Interviewer: The binder covers a mostly helical, methionine-rich patch on a bacterial SCP2 domain-containing protein.

The target sequence is MSLDALAEAVRGRAAGGPALDARVKFDLGADGFIVLDGTGPAPAVSIGDAPADVTLTMKAETLRRMVDGSLSPTMAYMTGKIKANGSLSVGMKLAALLDD

The starting minibinder is SEEEEKRIALELVVMALDAIIKVFEGKLKSPDPLDDEDVRNMAALSLNLLKQFPEDELFKEAAKALEEYLKTLDKEKARKAFKKMYKKLKKQQ

Predicted complex (target, then binder):
Amino acid sequence: MSLDALAEAVRGRAAGGPALDARVKFDLGADGFIVLDGTGPAPAVSIGDAPADVTLTMKAETLRRMVDGSLSPTMAYMTGKIKANGSLSVGMKLAALLDD
Amino acid sequence: SEEEEKRIALELVVMALDAIIKVFEGKLKSPDPLDDEDVRNMAALSLNLLKQFPEDELFKEAAKALEEYLKTLDKEKARKAFKKMYKKLKKQQ
Repeated sequence: MSLDALAEAVRGRAAGGPALDARVKFDLGADGFIVLDGTGPAPAVSIGDAPADVTLTMKAETLRRMVDGSLSPTMAYMTGKIKANGSLSVGMKLAALLDD
Repeated sequence: SEEEEKRIALELVVMALDAIIKVFEGKLKSPDPLDDEDVRNMAALSLNLLKQFPEDELFKEAAKALEEYLKTLDKEKARKAFKKMYKKLKKQQ
């Protein structure tokens, strides 16, 4: 799955749920950055490093599995596949959106 | 808010202890089985979450149990301590 496809999958999951009212940065290491901006009237994604309320560091494979439903975001966090820096409550809101 | 973050930390620790206890007892039924590294990572995360609220006496007691496990890796001693802490923490939830 390309970075563009992954970003769109994240946007699509956010669009299907309650407003996040925050920015989430996915730091995928060498694979780059995805920023989900949930502060506007509709969620938007961008590729590149920009400021966010929480930064979630993970492998691109981990994000892919979360958006395709094969990995629980909460379990990924608890087993150390995700590092979270910033707002834990925003991170948990995102986890709920992805866990649908 | 700090109160919401504490509630989330408690929820995550309770879930982690439940999963770890089930692994130690051979009772975890999951599409993603947890290996020894996963258990150590869950214990370490739980410890870090509890330490963010150092004034809570129950969180301090739970953190001590997790620290002991991470030092000794004694699953039988940890299973007993974790069951005790799970019960107490769940009541607070």

How do they meet?

Designer: The binder's first two helices and the loop between them lie across target Met75, Tyr77, Met78, Leu88 and Met92, with salt bridges to target Arg65 and Lys81. Every structure and outcome here is computed, and none is measured in a laboratory. Each candidate is compared with its parent, the best design so far.

Interviewer: What does M42I do? Binder Met42, in helix 2, rests against target Met78 and Thr79.

Designer: Predicted affinity is lower, and the binder cannot be placed reliably. Isoleucine is also hydrophobic, but it branches near the backbone and may lack methionine's flexible reach.

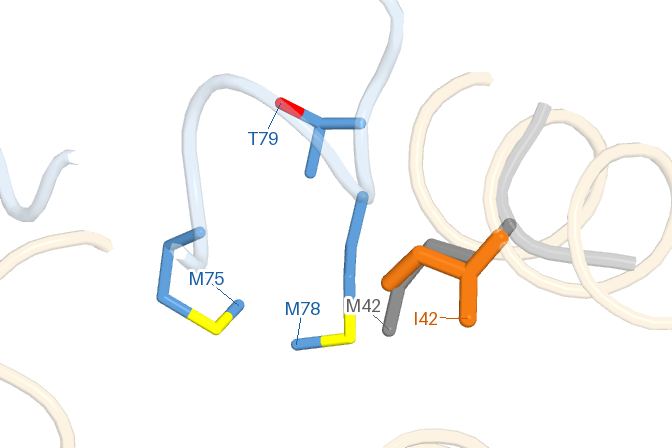
M42I beside target Met75, Met78 and Thr79, with the old side chain gray, the new one orange and target residues blue. Throughout, dashed lines are the polar contacts of just the one model drawn; the text follows the consensus of the predictions, so the two can differ.

Interviewer: How about N41F, M42L and L45Y together? Besides the Met42 contacts, binder Asn41 hydrogen-bonds to the backbone of target Thr79, and binder Leu45 meets target Tyr77 and Met78.

Designer: The calculation strongly disfavors them and gives no trustworthy arrangement. Phenylalanine cannot make that hydrogen bond, and the new rings may crowd the helix face, but the effects cannot be separated.

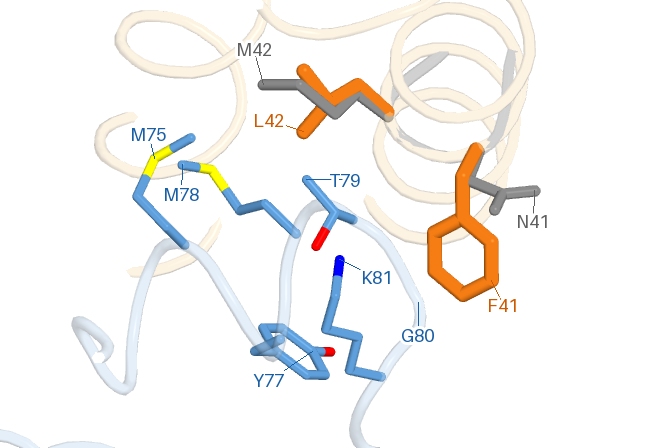
M42L and N41F, overlaid on the parent's pose, near target Tyr77, Met78 and Thr79.

Interviewer: Take E5R, L12N and L45H. In helix 1, binder Glu5 grazes target Ser87, Leu88 and Ser89. Binder Leu12 contacts target Met92 and, like Leu45, target Tyr77 and Met78.

Designer: This is expected to be a much weaker binder, with its position uncertain. Putting polar groups in place of both leucines probably spoils the hydrophobic contact.

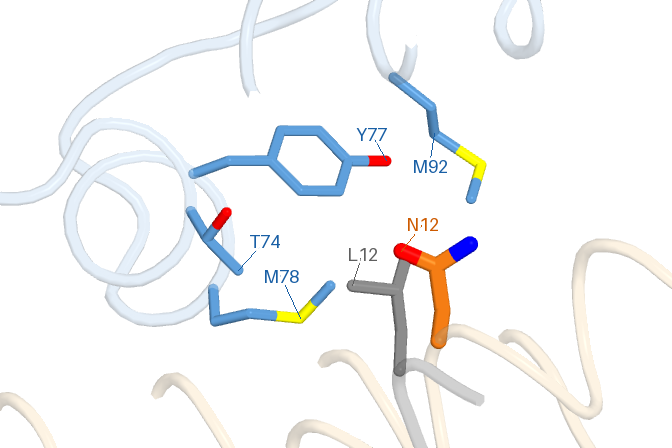
L12N among target Thr74, Tyr77, Met78 and Met92.

Interviewer: And I8R, D38E and L49F? Binder Ile8 sits against target Leu88, Ser89 and Met92. Binder Asp38 touches target Thr79 and pairs with Lys81, while binder Leu49 skims target Tyr77 and Leu88.

Designer: The predicted effect is strongly negative, and no dependable complex emerges. Arginine's charge may suit that largely nonpolar spot poorly, though either other change could contribute.

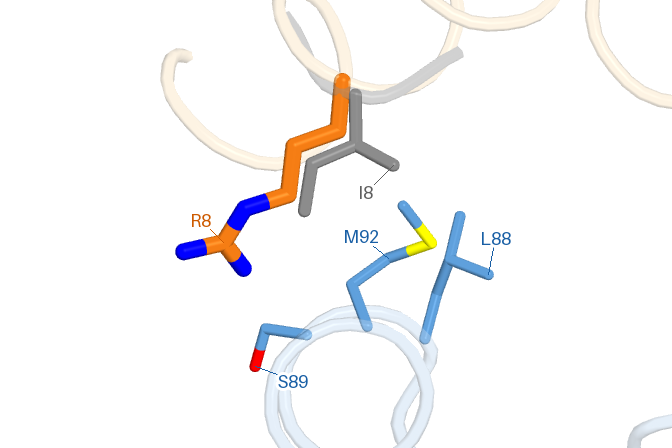
I8R, overlaid on the parent's pose, with target Leu88, Ser89 and Met92.

Interviewer: In the binder's loop, Leu34 leans on target Met75. What happens with L34W?

Designer: Predicted affinity is far lower. The new contacts are unclear, but tryptophan may be too bulky for the space leucine fills.

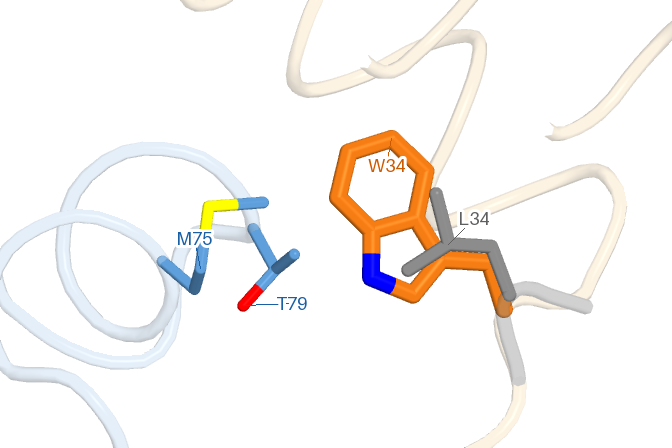
L34W near target Met75 and Thr79.

Interviewer: What about D38H, at the binder aspartate that meets target Thr79 and Lys81?

Designer: It is disfavored by the calculation, and the docking is uncertain. Histidine is mostly neutral, so losing the salt bridge to the lysine is a likely cost.

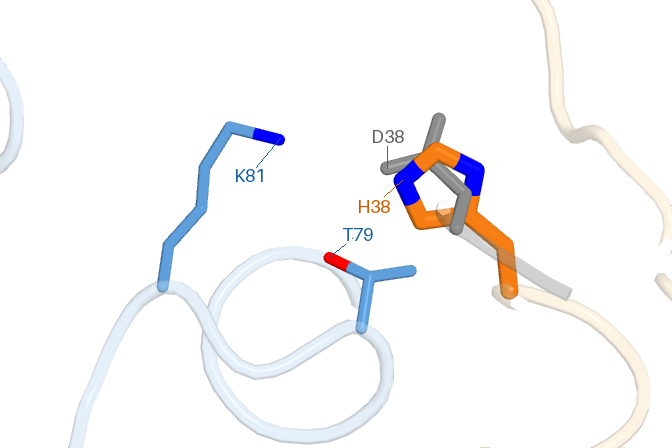
D38H beside target Thr79 and Lys81.

Interviewer: Back at binder Met42, over target Met78 and Thr79, how does M42K fare?

Designer: It is expected to bind much more weakly, with no clear placement. Lysine is long and flexible but charged. Taken with isoleucine, this suggests the site needs both methionine's shape and its nonpolar character. The starting design remains the parent.

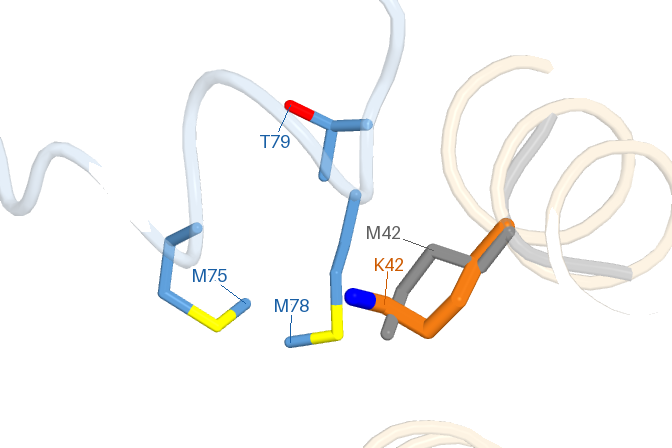
M42K, overlaid on the parent's pose, with target Met75, Met78 and Thr79.

Interviewer: Binder Met15, in helix 1, contacts target Thr74 and Met78. What does M15F do?

Designer: Predicted affinity is far higher, and this candidate becomes the parent. Phe15 keeps those contacts and adds target Met75. Its broad, rigid ring probably covers the methionines more fully, and aromatic rings generally interact well with their sulfur-containing side chains.

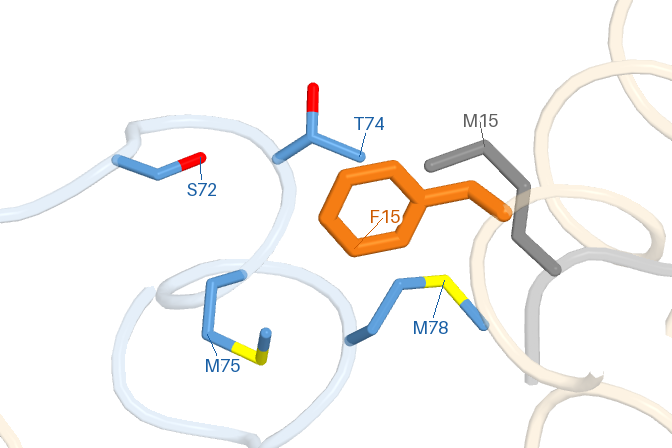
M15F among target Ser72, Thr74, Met75 and Met78.

Interviewer: On that parent, what about S46N? Binder Ser46, in helix 2, only brushes target Met78.

Designer: The calculation strongly disfavors it. Asn46 does sit more closely against Met78, but pressing a polar amide onto a nonpolar side chain may cost it hydrogen bonds to water without replacing them.

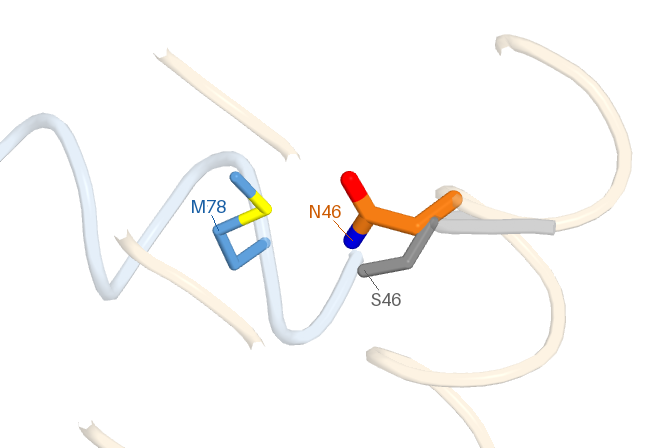
S46N next to target Met78.

Interviewer: And P31E? In this parent, Pro31 of the binder's loop touches target Ser70.

Designer: The predicted effect is negative. Glu31 makes no lasting contact with the target. Removing proline may also loosen the loop that carries binder Asp32 and Leu34.

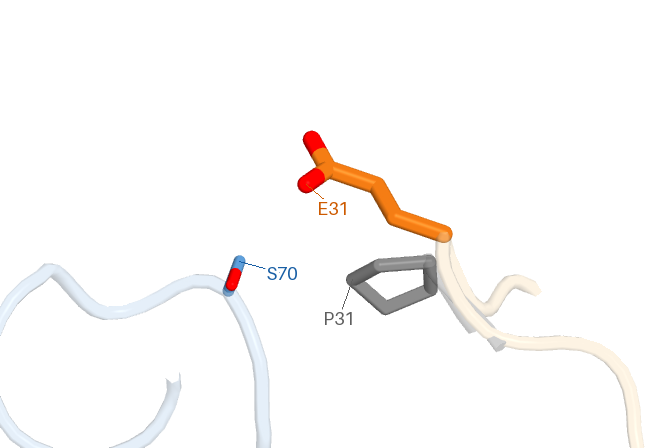
P31E near target Ser70.

Interviewer: L45V shortens the binder side chain lying on target Tyr77 and Met78. What follows?

Designer: Predicted affinity is about the same, so the parent stays. Val45 retains both contacts. Binder Leu49 now reaches target Met78, and binder Glu5 meets target Leu88 and hydrogen-bonds to its backbone. These adjustments may offset the smaller side chain.

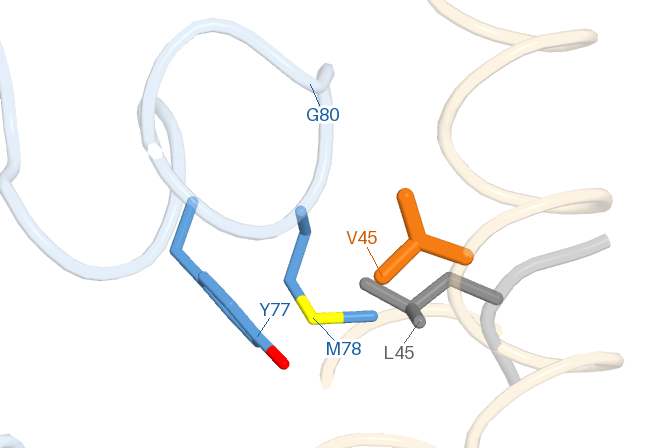
L45V with target Tyr77, Met78 and Gly80.

Interviewer: What about I8W, where helix 1 of the binder meets target Leu88, Ser89 and Met92?

Designer: That candidate is expected to be a weaker binder. Trp8 keeps the same partners, binder Glu4 gains target Ser89, and binder Glu5 and Leu12 gain target Leu88. The contacts do not explain the decline.

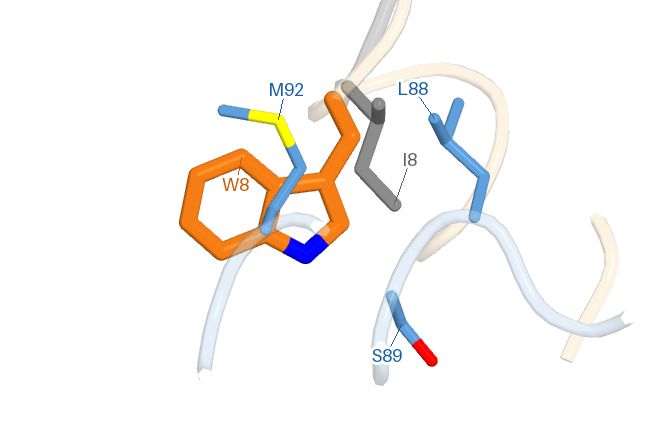
I8W beside target Leu88, Ser89 and Met92.

Interviewer: Consider I8V, F15W and M42Y. Binder Ile8 has those same partners. Binder Phe15 and Met42 now share target Met75 and Met78, and touch target Thr74 and Thr79 respectively.

Designer: Predicted affinity is much lower, and the binding arrangement is unresolved. Larger rings may compete for room over the same methionines, although no single change can be blamed.

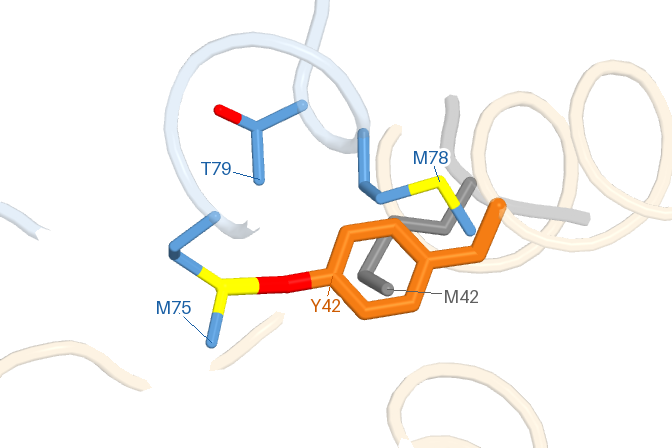
M42Y near target Met75, Met78 and Thr79.

Interviewer: How about E2Y, A9V and L45K? Binder Glu2 and Ala9, in helix 1, have no consistent target partner, while Leu45 lies on target Tyr77 and Met78.

Designer: The calculation favors this candidate, and all three changes join Phe15 in the new parent. Tyr2 and Val9 stay out of the interface, and Lys45 keeps leucine's partners. Binder Leu49 gains target Met78, while binder Asp38 loses target Thr79. Lysine's carbon chain may supply the packing while its charged tip stays in water, but the gain belongs to the set.

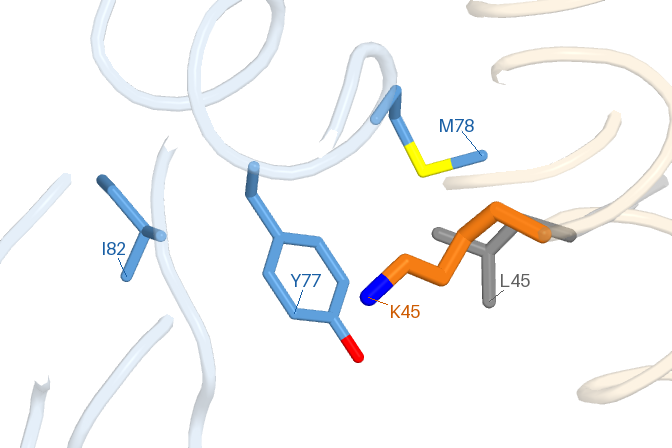
L45K with target Tyr77, Met78 and Ile82.

Interviewer: From there, what of V14T, D32I and K45F? Binder Val14, in helix 1, is off the interface, Asp32 forms a salt bridge with target Arg65, and binder Lys45 meets target Tyr77 and Met78.

Designer: The predicted effect is large and negative. Thr14 remains uninvolved, Ile32 touches target Arg65 and Leu71, and Phe45 keeps lysine's partners. The salt bridge is gone, however, and binder Phe15 loses target Met78. Either loss could matter.

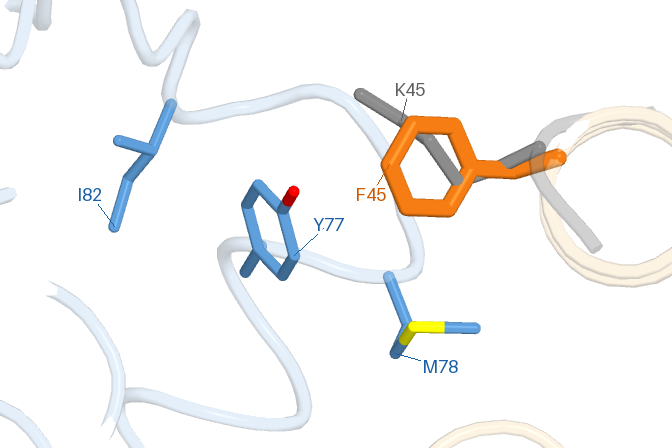
K45F beside target Tyr77, Met78 and Ile82.

Interviewer: And I8L, A19I and L49A? Binder Ile8 contacts target Leu88, Ser89 and Met92. Binder Ala19, also in helix 1, just reaches target Met75, and binder Leu49, in helix 2, rests on target Met78.

Designer: A far weaker binder is expected. Ile19 settles against Met75, but Leu8 misses Leu88 and Ala49 loses its hold on the target. Binder Leu12 also loses target Tyr77, and binder Asp38 regains target Thr79 while giving up its salt bridge to Lys81. These scattered losses probably outweigh the gains.

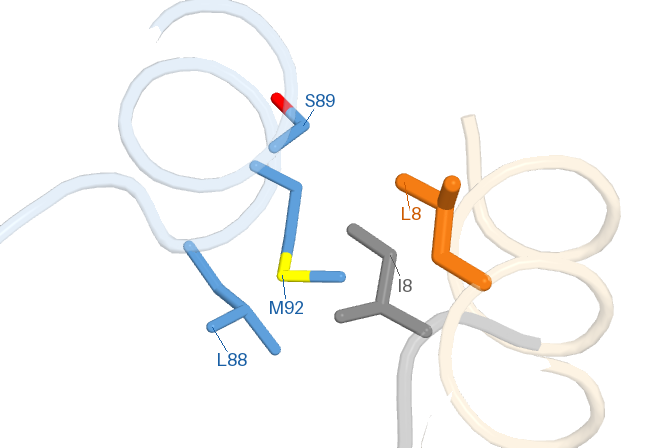
I8L among target Leu88, Ser89 and Met92.

Interviewer: What does E5D do? In this parent, binder Glu5 has no persistent target contact.

Designer: Predicted affinity is essentially unchanged, and the parent is kept. Asp5 only grazes target Leu88, so a shorter side chain with the same charge probably matters little at this edge.

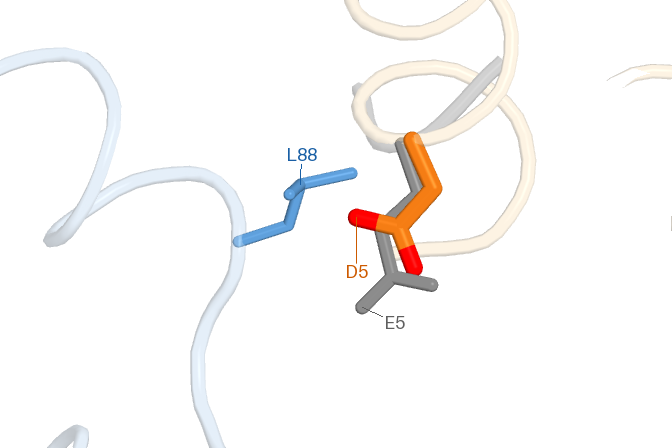
E5D near target Leu88.

Interviewer: Which design comes out best overall?

Designer: The one carrying E2Y, A9V, M15F and L45K. Its predicted affinity is far higher than the starting design's, and its interface is modelled with confidence.

Its sequence is SYEEEKRIVLELVVFALDAIIKVFEGKLKSPDPLDDEDVRNMAAKSLNLLKQFPEDELFKEAAKALEEYLKTLDKEKARKAFKKMYKKLKKQQ

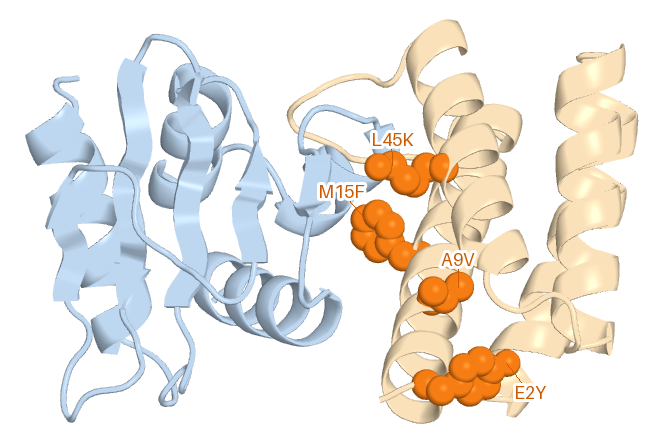
The whole final complex, with the target pale blue, the binder pale orange and side chains that differ from the start as orange spheres.

Interviewer: So what does this target want from a binder?

Designer: The predictions favor a closely fitted nonpolar surface around target Met78, which binder positions 12, 15, 42, 45 and 49 all touch. The clearest preference is for phenylalanine at 15, spanning target Thr74, Met75 and Met78. Single changes also support keeping methionine at 42, isoleucine at 8, leucine at 34 and proline at 31. The evidence for leucine at 12 and 49 and asparagine at 41 is less direct, because it comes from combined changes. Position 45 is more tolerant, accepting leucine, valine or, alongside other changes, lysine.

Around that core, the predictions favor keeping binder Asp32 and Asp38 opposite target Arg65 and Lys81, though only Asp38 is changed in isolation. They argue against tryptophan at 8 or 34, isoleucine or lysine at 42, and asparagine at 46. On this surface, a side chain's shape and polarity appear to matter more than how much of the target it touches.